Biochemist: Our target is leukocyte cysteine proteinase inhibitor 1-like from Hemitrygon akajei, possibly just one domain of it: MEANRTPIWSDPKEADASVQMIADKVRDVVEKMIRATVAIYRANIYRKQDHPDMTGTMYLIKVDIGVPTNYLHMEVYVPHDSESSESILLSVVENYKSKDTLDSLV

The starting design is a 65-residue minibinder: MKKSNKHAVLTLKPKKGDQRIYFAVDLKNFPEEVAKKIERILRKIAEIIESEFPDIEAEYFTIEL

Folding the sequences together gives this model.
């Protein structure tokens, strides 16, 4: 029974400058993925998973792109030992509203 | 010297839903031969999903930065 090996997501928090930087690093990938160039790209709230056994931190970020019916929920992995402070985009889900809960896909 | 900025993308859209889901694999983390296998597998997954689930649109594509 190893069903519960995944660390627990933190409670939602307001994004700060560090979370905005994490989101910024994947912006070009996100825009190409959703096939849109956005004028607004602001991290709103986030949750994270961190655990001693993980090689990095997983972030779940709600991003405001200036469309009330299209907030993004993004999963981004940030390795602990990255020389360049990498952000690795894992998923994006489009078409949330501002108040929709920030939940992982898995 | 050149780092790949290629991402393989699998997108899923339920026909009766608003949300579009994009899964990304950053291929720079894999040797070229492994990356090509990953692309083939993701393309197959999209084909299988479309054939098995008529209410889900699935697409595979790549992006390069």
């Amino acid at each position: 029974m190893e069903a519960n090996r995944t660390p627990i997501w933190s409670d939602p928090k307001e994004a700060d400058a560090s979370v905005q930087m994490i989101a910024d690093k994947v912006r070009d990938v996100v825009e190409k993925m959703i096939r849109a160039t956005v004028a607004i790209y602001r991290a709103n709230i986030y949750r994270k998973q961190d655990h001693p056994d993980m090689t990095g931190t997983m972030y779940l970020i709600k991003v405001d792109i200036g469309v009330p019916t299209n907030y993004l929920h993004m999963e981004v992995y940030v390795p602990h030992d990255s020389e360049s402070s990498e952000s690795i985009l894992l998923s994006v889900v489009e078409n949330y509203k501002s108040k929709d809960t920030l939940d992982s896909l898995v | 010297m050149k780092k790949s900025n290629k991402h393989a993308v699998l997108t899923l859209k339920p026909k009766k839903g608003d949300q579009r889901i994009y899964f990304a694999v950053d291929l720079k983390n894999f040797p070229e031969e492994v990356a090509k296998k990953i692309e083939r597998i993701l393309r197959k997954i999209a084909e299988i999903i479309e054939s098995e689930f008529p209410d889900i649109e699935a697409e595979y594509f790549t992006i390069e930065l």

How does it sit?

Structural biologist: The binder's second strand pairs with the target's strand at Leu90, Val92 and Glu94, while its first and third strands cover the target helix around Val29, Lys32 and Met33. These structures and every change in binding are computational predictions, unconfirmed by measurement.

Biochemist: The first trial is K28N/L65R. What do the original residues do?

Structural biologist: Binder Lys28 forms a salt bridge with target Glu86, and Leu65 rests against target Asp28, Val29 and Lys32. The pair comes out far behind in the prediction. Asn28 loses the bridge and Arg65 only grazes Lys32; either loss could matter. We keep the starting design.

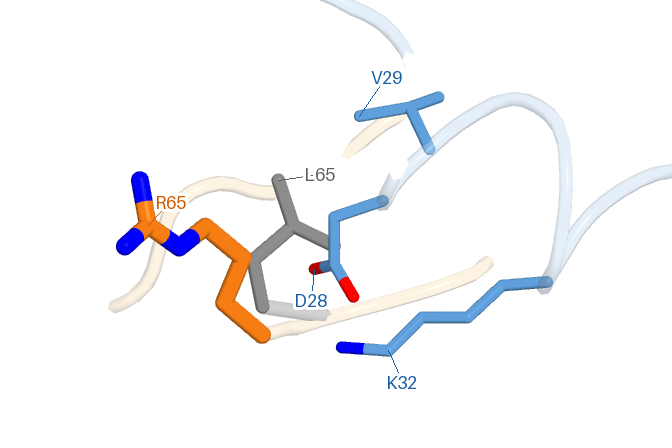
L65R near target Asp28, Val29 and Lys32, with the old side chain gray, the new one orange and target residues blue. Each close-up shows one of several predicted models, with close polar atoms joined by dashes; the text follows the consensus of the predictions, so the two can differ.

Biochemist: What about H7F, where the histidine touches target Val29?

Structural biologist: Predicted affinity is about unchanged. Phenylalanine touches the same valine, so either ring seems to serve. His7 stays.

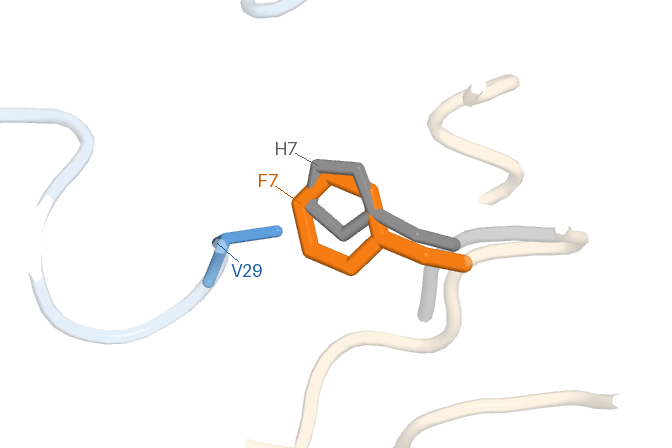
H7F beside target Val29.

Biochemist: And K44E, in the binder's helix?

Structural biologist: Lys44 has no lasting contact with the target. The mutation is computed to be favorable and joins the working design. Glu44 makes no lasting contact either, so the contacts don't explain the gain.

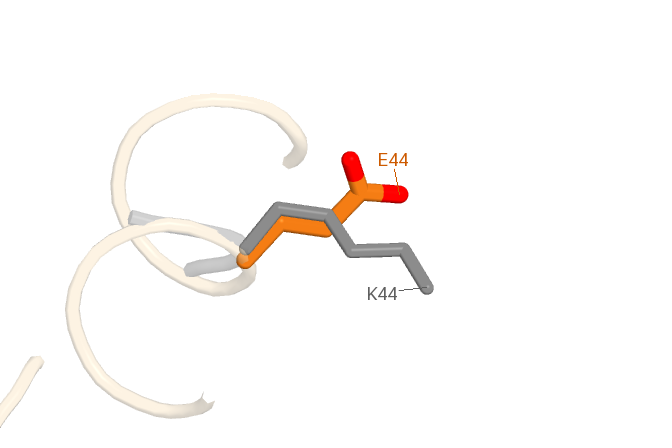
K44E, with no target residue near enough to draw.

Biochemist: What does I63V do on the third strand?

Structural biologist: Ile63 lies against target Lys32 and Met33. The variant scores level with the working design and isn't kept. Valine preserves both contacts, and binder Ala24 now reaches Met33, so a smaller branched hydrophobe appears sufficient.

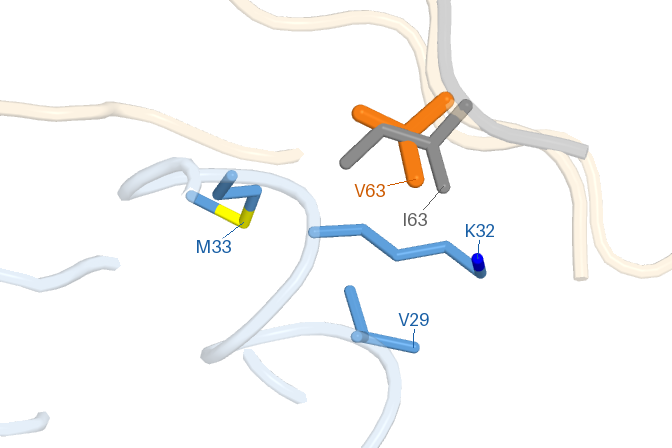
I63V with target Val29, Lys32 and Met33.

Biochemist: And I63Q, at that same contact?

Structural biologist: The modelled interaction gets much weaker, with no reliable placement of the binder. A polar amide probably suits this greasy patch poorly. Ile63 stays.

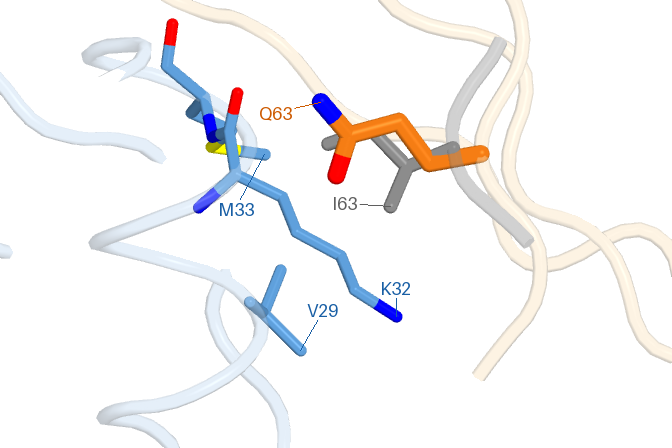
I63Q with target Val29, Lys32 and Met33.

Biochemist: How about F61D/I63Y?

Structural biologist: Binder Phe61 leans on target Met33 and Arg35, and Ile63 on Lys32 and Met33. Predicted affinity decreases sharply and the binding position becomes uncertain, so both are dropped. A charge beside methionine or crowding by tyrosine could be responsible.

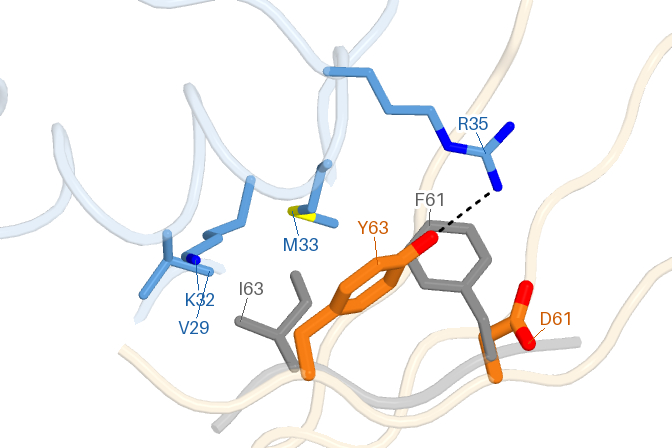
F61D/I63Y with target Val29, Lys32, Met33 and Arg35.

Biochemist: Next is A24P. The alanine shares a backbone hydrogen bond with target Leu90.

Structural biologist: This comes out ahead in the prediction and is carried forward. Proline has no amide hydrogen to donate and that bond disappears, but its ring nestles against target Met33 and Leu89. Binder Phe23 also gains target Ser91, while Phe61 loses Arg35. The added packing plausibly outweighs the losses.

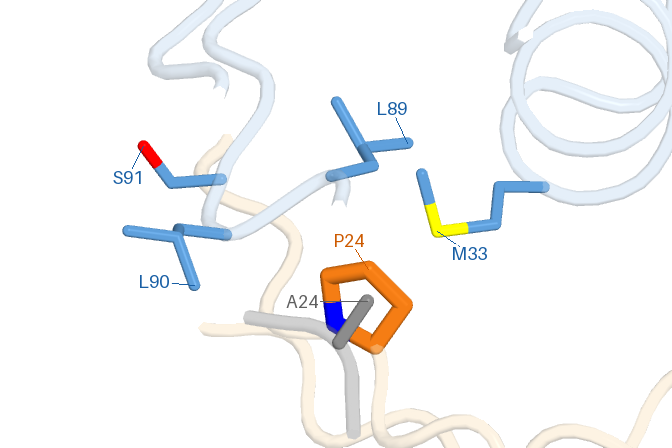
A24P with target Met33, Leu89, Leu90 and Ser91.

Biochemist: What happens with H7N/Q19W?

Structural biologist: Binder His7 touches target Val29; Gln19 lies against target Val93 and Tyr96 and hydrogen-bonds to the Asn95 backbone. The pair is computed to be strongly unfavorable and is discarded. No dependable pose emerges. Losing the ring at 7 or the glutamine's hydrogen bond might explain it.

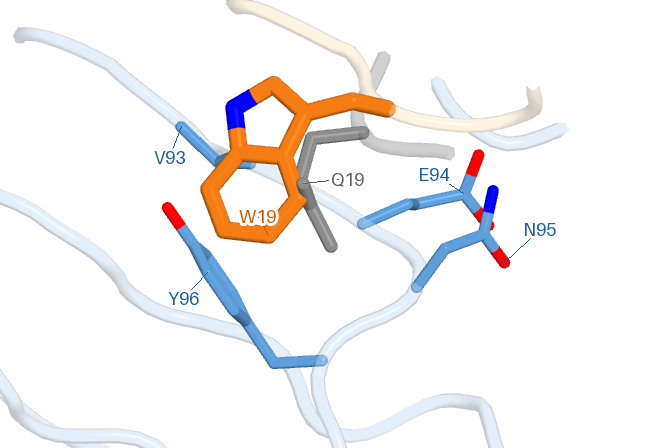
Q19W, with the variant laid onto the earlier design's pose, near target Val93, Glu94, Asn95 and Tyr96.

Biochemist: And H7F/I21T, with His7 on target Val29 and Ile21 on target Val93 and Leu105?

Structural biologist: Predicted affinity increases, and both enter the working design. Phe7 keeps Val29, Thr21 keeps only Val93, and binder Gln19 adds contact with target Asn95. H7F alone was neutral earlier, which hints at threonine, a good strand former. But I21T is never tried alone, so the credit stays with the pair.

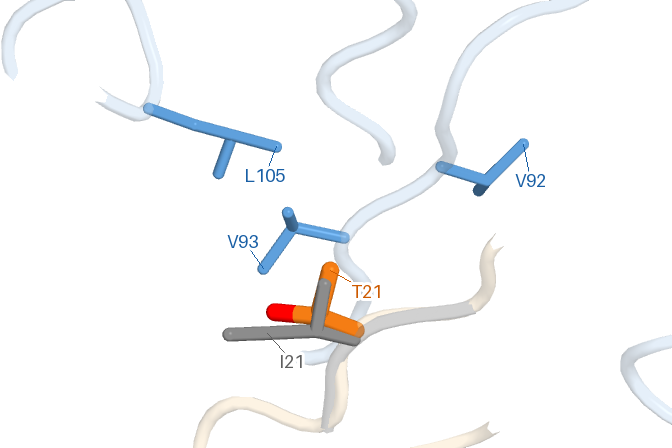
I21T with target Val92, Val93 and Leu105.

Biochemist: What about F23N/P24M?

Structural biologist: Binder Phe23 contacts target Ser91 and Leu105, and Pro24 now contacts Met33, Leu89 and Leu90. The variant scores far below the working design and is set aside. Met24 keeps those partners, adds Val29 and restores the Leu90 hydrogen bond. Asn23, however, merely brushes Leu90 and Ser91, and Gln19 loses its packing against Asn95. I suspect the missing aromatic ring, though neither mutation is isolated.

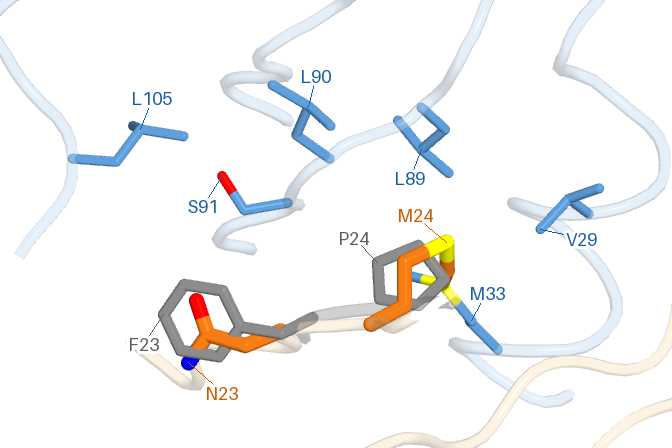
F23N/P24M with target Val29, Met33, Leu89, Leu90, Ser91 and Leu105.

Biochemist: And K2L, in a loop without sustained target contact?

Structural biologist: The modelled interaction is essentially the same, probably because leucine also stays off the interface. Lys2 remains.

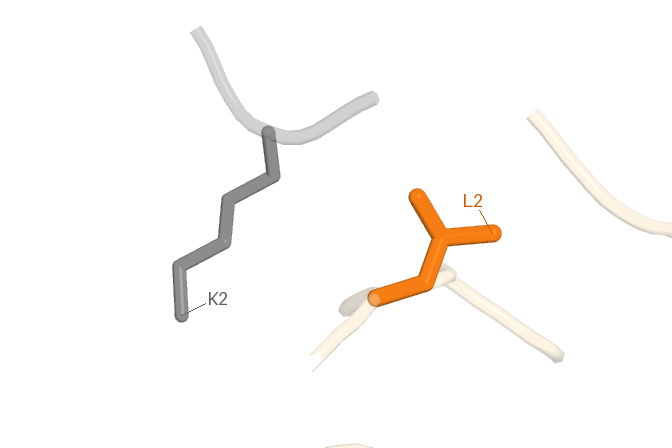
K2L, with the old binder laid onto the new pose and no target residue near enough to draw.

Biochemist: How does I63V fare now that Ile63 touches target Val29 and Lys32?

Structural biologist: Again the prediction hardly moves, and isoleucine stays. Valine holds Lys32 and trades Val29 for Met33, apparently an even exchange.

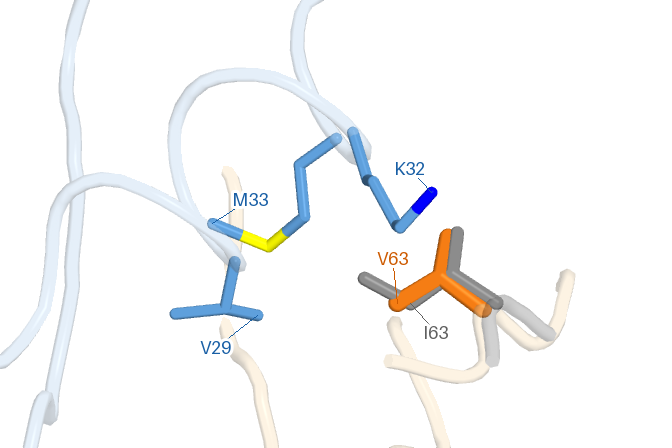
I63V beside target Val29, Lys32 and Met33.

Biochemist: And combined, as E39L/I63V?

Structural biologist: Binder Glu39 is in the helix, with no persistent target contact, and Ile63 sits as before. This comes out behind in the prediction and isn't adopted. Val63 makes the same trade that was neutral alone, implicating E39L. Leu39 doesn't engage the target, so the contacts offer no reason.

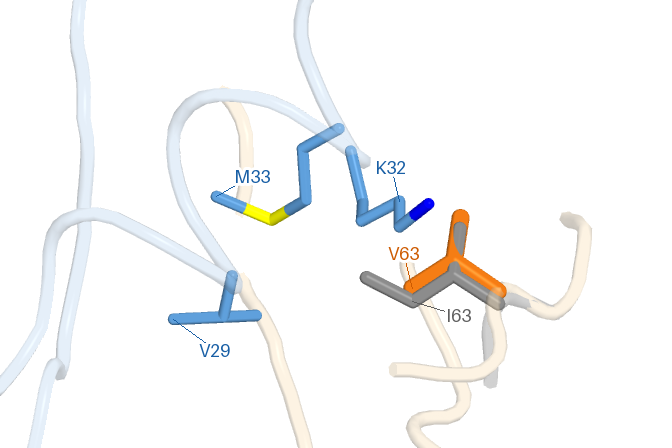
I63V from the double mutant, with target Val29, Lys32 and Met33.

Biochemist: What about F61M, where the ring rests on target Met33?

Structural biologist: It is computed to be roughly neutral, so Phe61 stays. Methionine keeps that contact, although binder Gln19 loses its packing against target Asn95. An aromatic ring seems optional here.

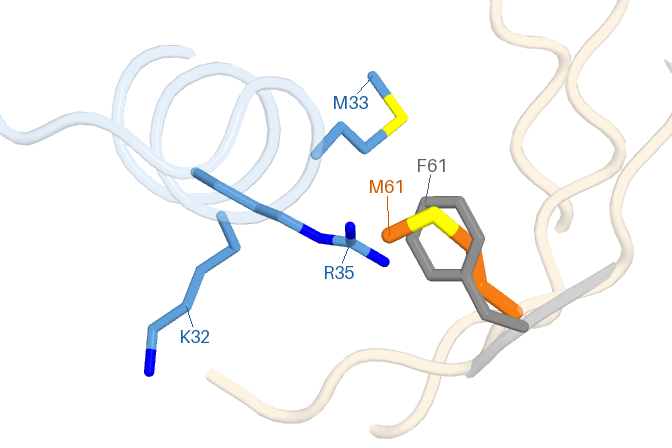
F61M with target Lys32, Met33 and Arg35.

Biochemist: And L65D, replacing the leucine against target Asp28, Val29 and Lys32?

Structural biologist: Predicted affinity decreases, so leucine stays. Asp65 forms a salt bridge with Lys32 but gives up the packing, and binder Phe23 loses target Leu105. Together with the earlier arginine variant, this suggests hydrophobic coverage matters more here than charge.

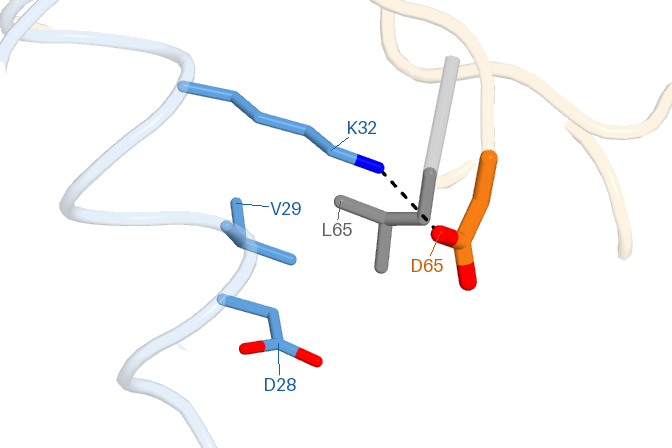
L65D with target Asp28, Val29 and Lys32.

Biochemist: What does F61Y do to the contact with target Met33?

Structural biologist: The variant scores about even with the working design and isn't kept. Tyr61 hydrogen-bonds to the Met33 backbone and touches target Arg35, while binder Ile63 shifts from Val29 to Met33. The new bond may only repay the cost of stripping water from the hydroxyl.

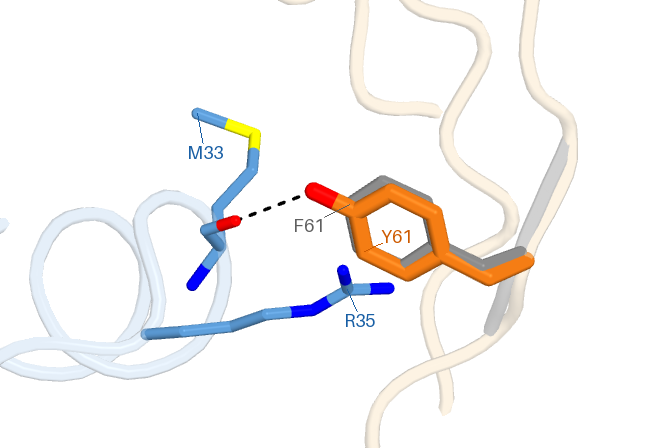
F61Y with target Met33 and Arg35.

Biochemist: Which design is best overall?

Structural biologist: The one carrying H7F/I21T/A24P/K44E, which comes out far ahead of the start in the prediction, with a confidently modelled interface: MKKSNKFAVLTLKPKKGDQRTYFPVDLKNFPEEVAKKIERILREIAEIIESEFPDIEAEYFTIEL

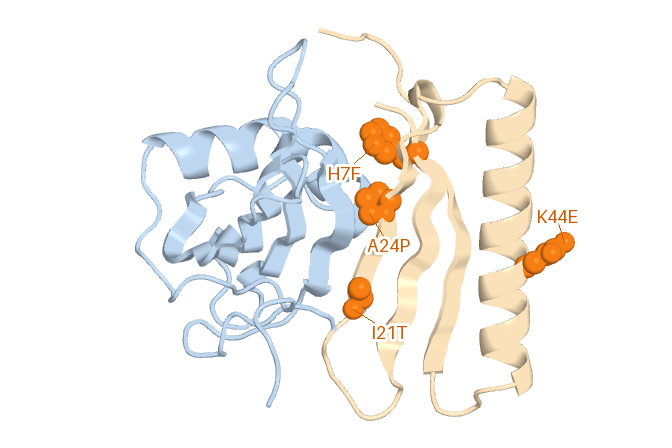
The final complex, with the target pale blue, the binder pale orange and side chains that differ from the start as orange spheres.

Biochemist: So what does this target want from a binder?

Structural biologist: The predictions favor strand pairing beside a hydrophobic cover for the target helix. Binder Arg20 and Tyr22 pair with target Glu94 and Val92, and Glu59 bridges to target Arg35, though none of the three is varied. Val29, Lys32 and Met33 on the target are covered by a ring at binder position 7, Val9, proline at 24, phenylalanine, methionine or tyrosine at 61, isoleucine or valine at 63, and leucine at 65.

They also favor keeping the binder's Gln19, Phe23 and Glu39, taking Thr21 together with Phe7, and placing glutamate at 44. They disfavor glutamine at 63, a charge at 65, and paired mutations that swap interface rings for small polar side chains. An added salt bridge or hydrogen bond does not by itself raise predicted affinity, especially where packing is lost.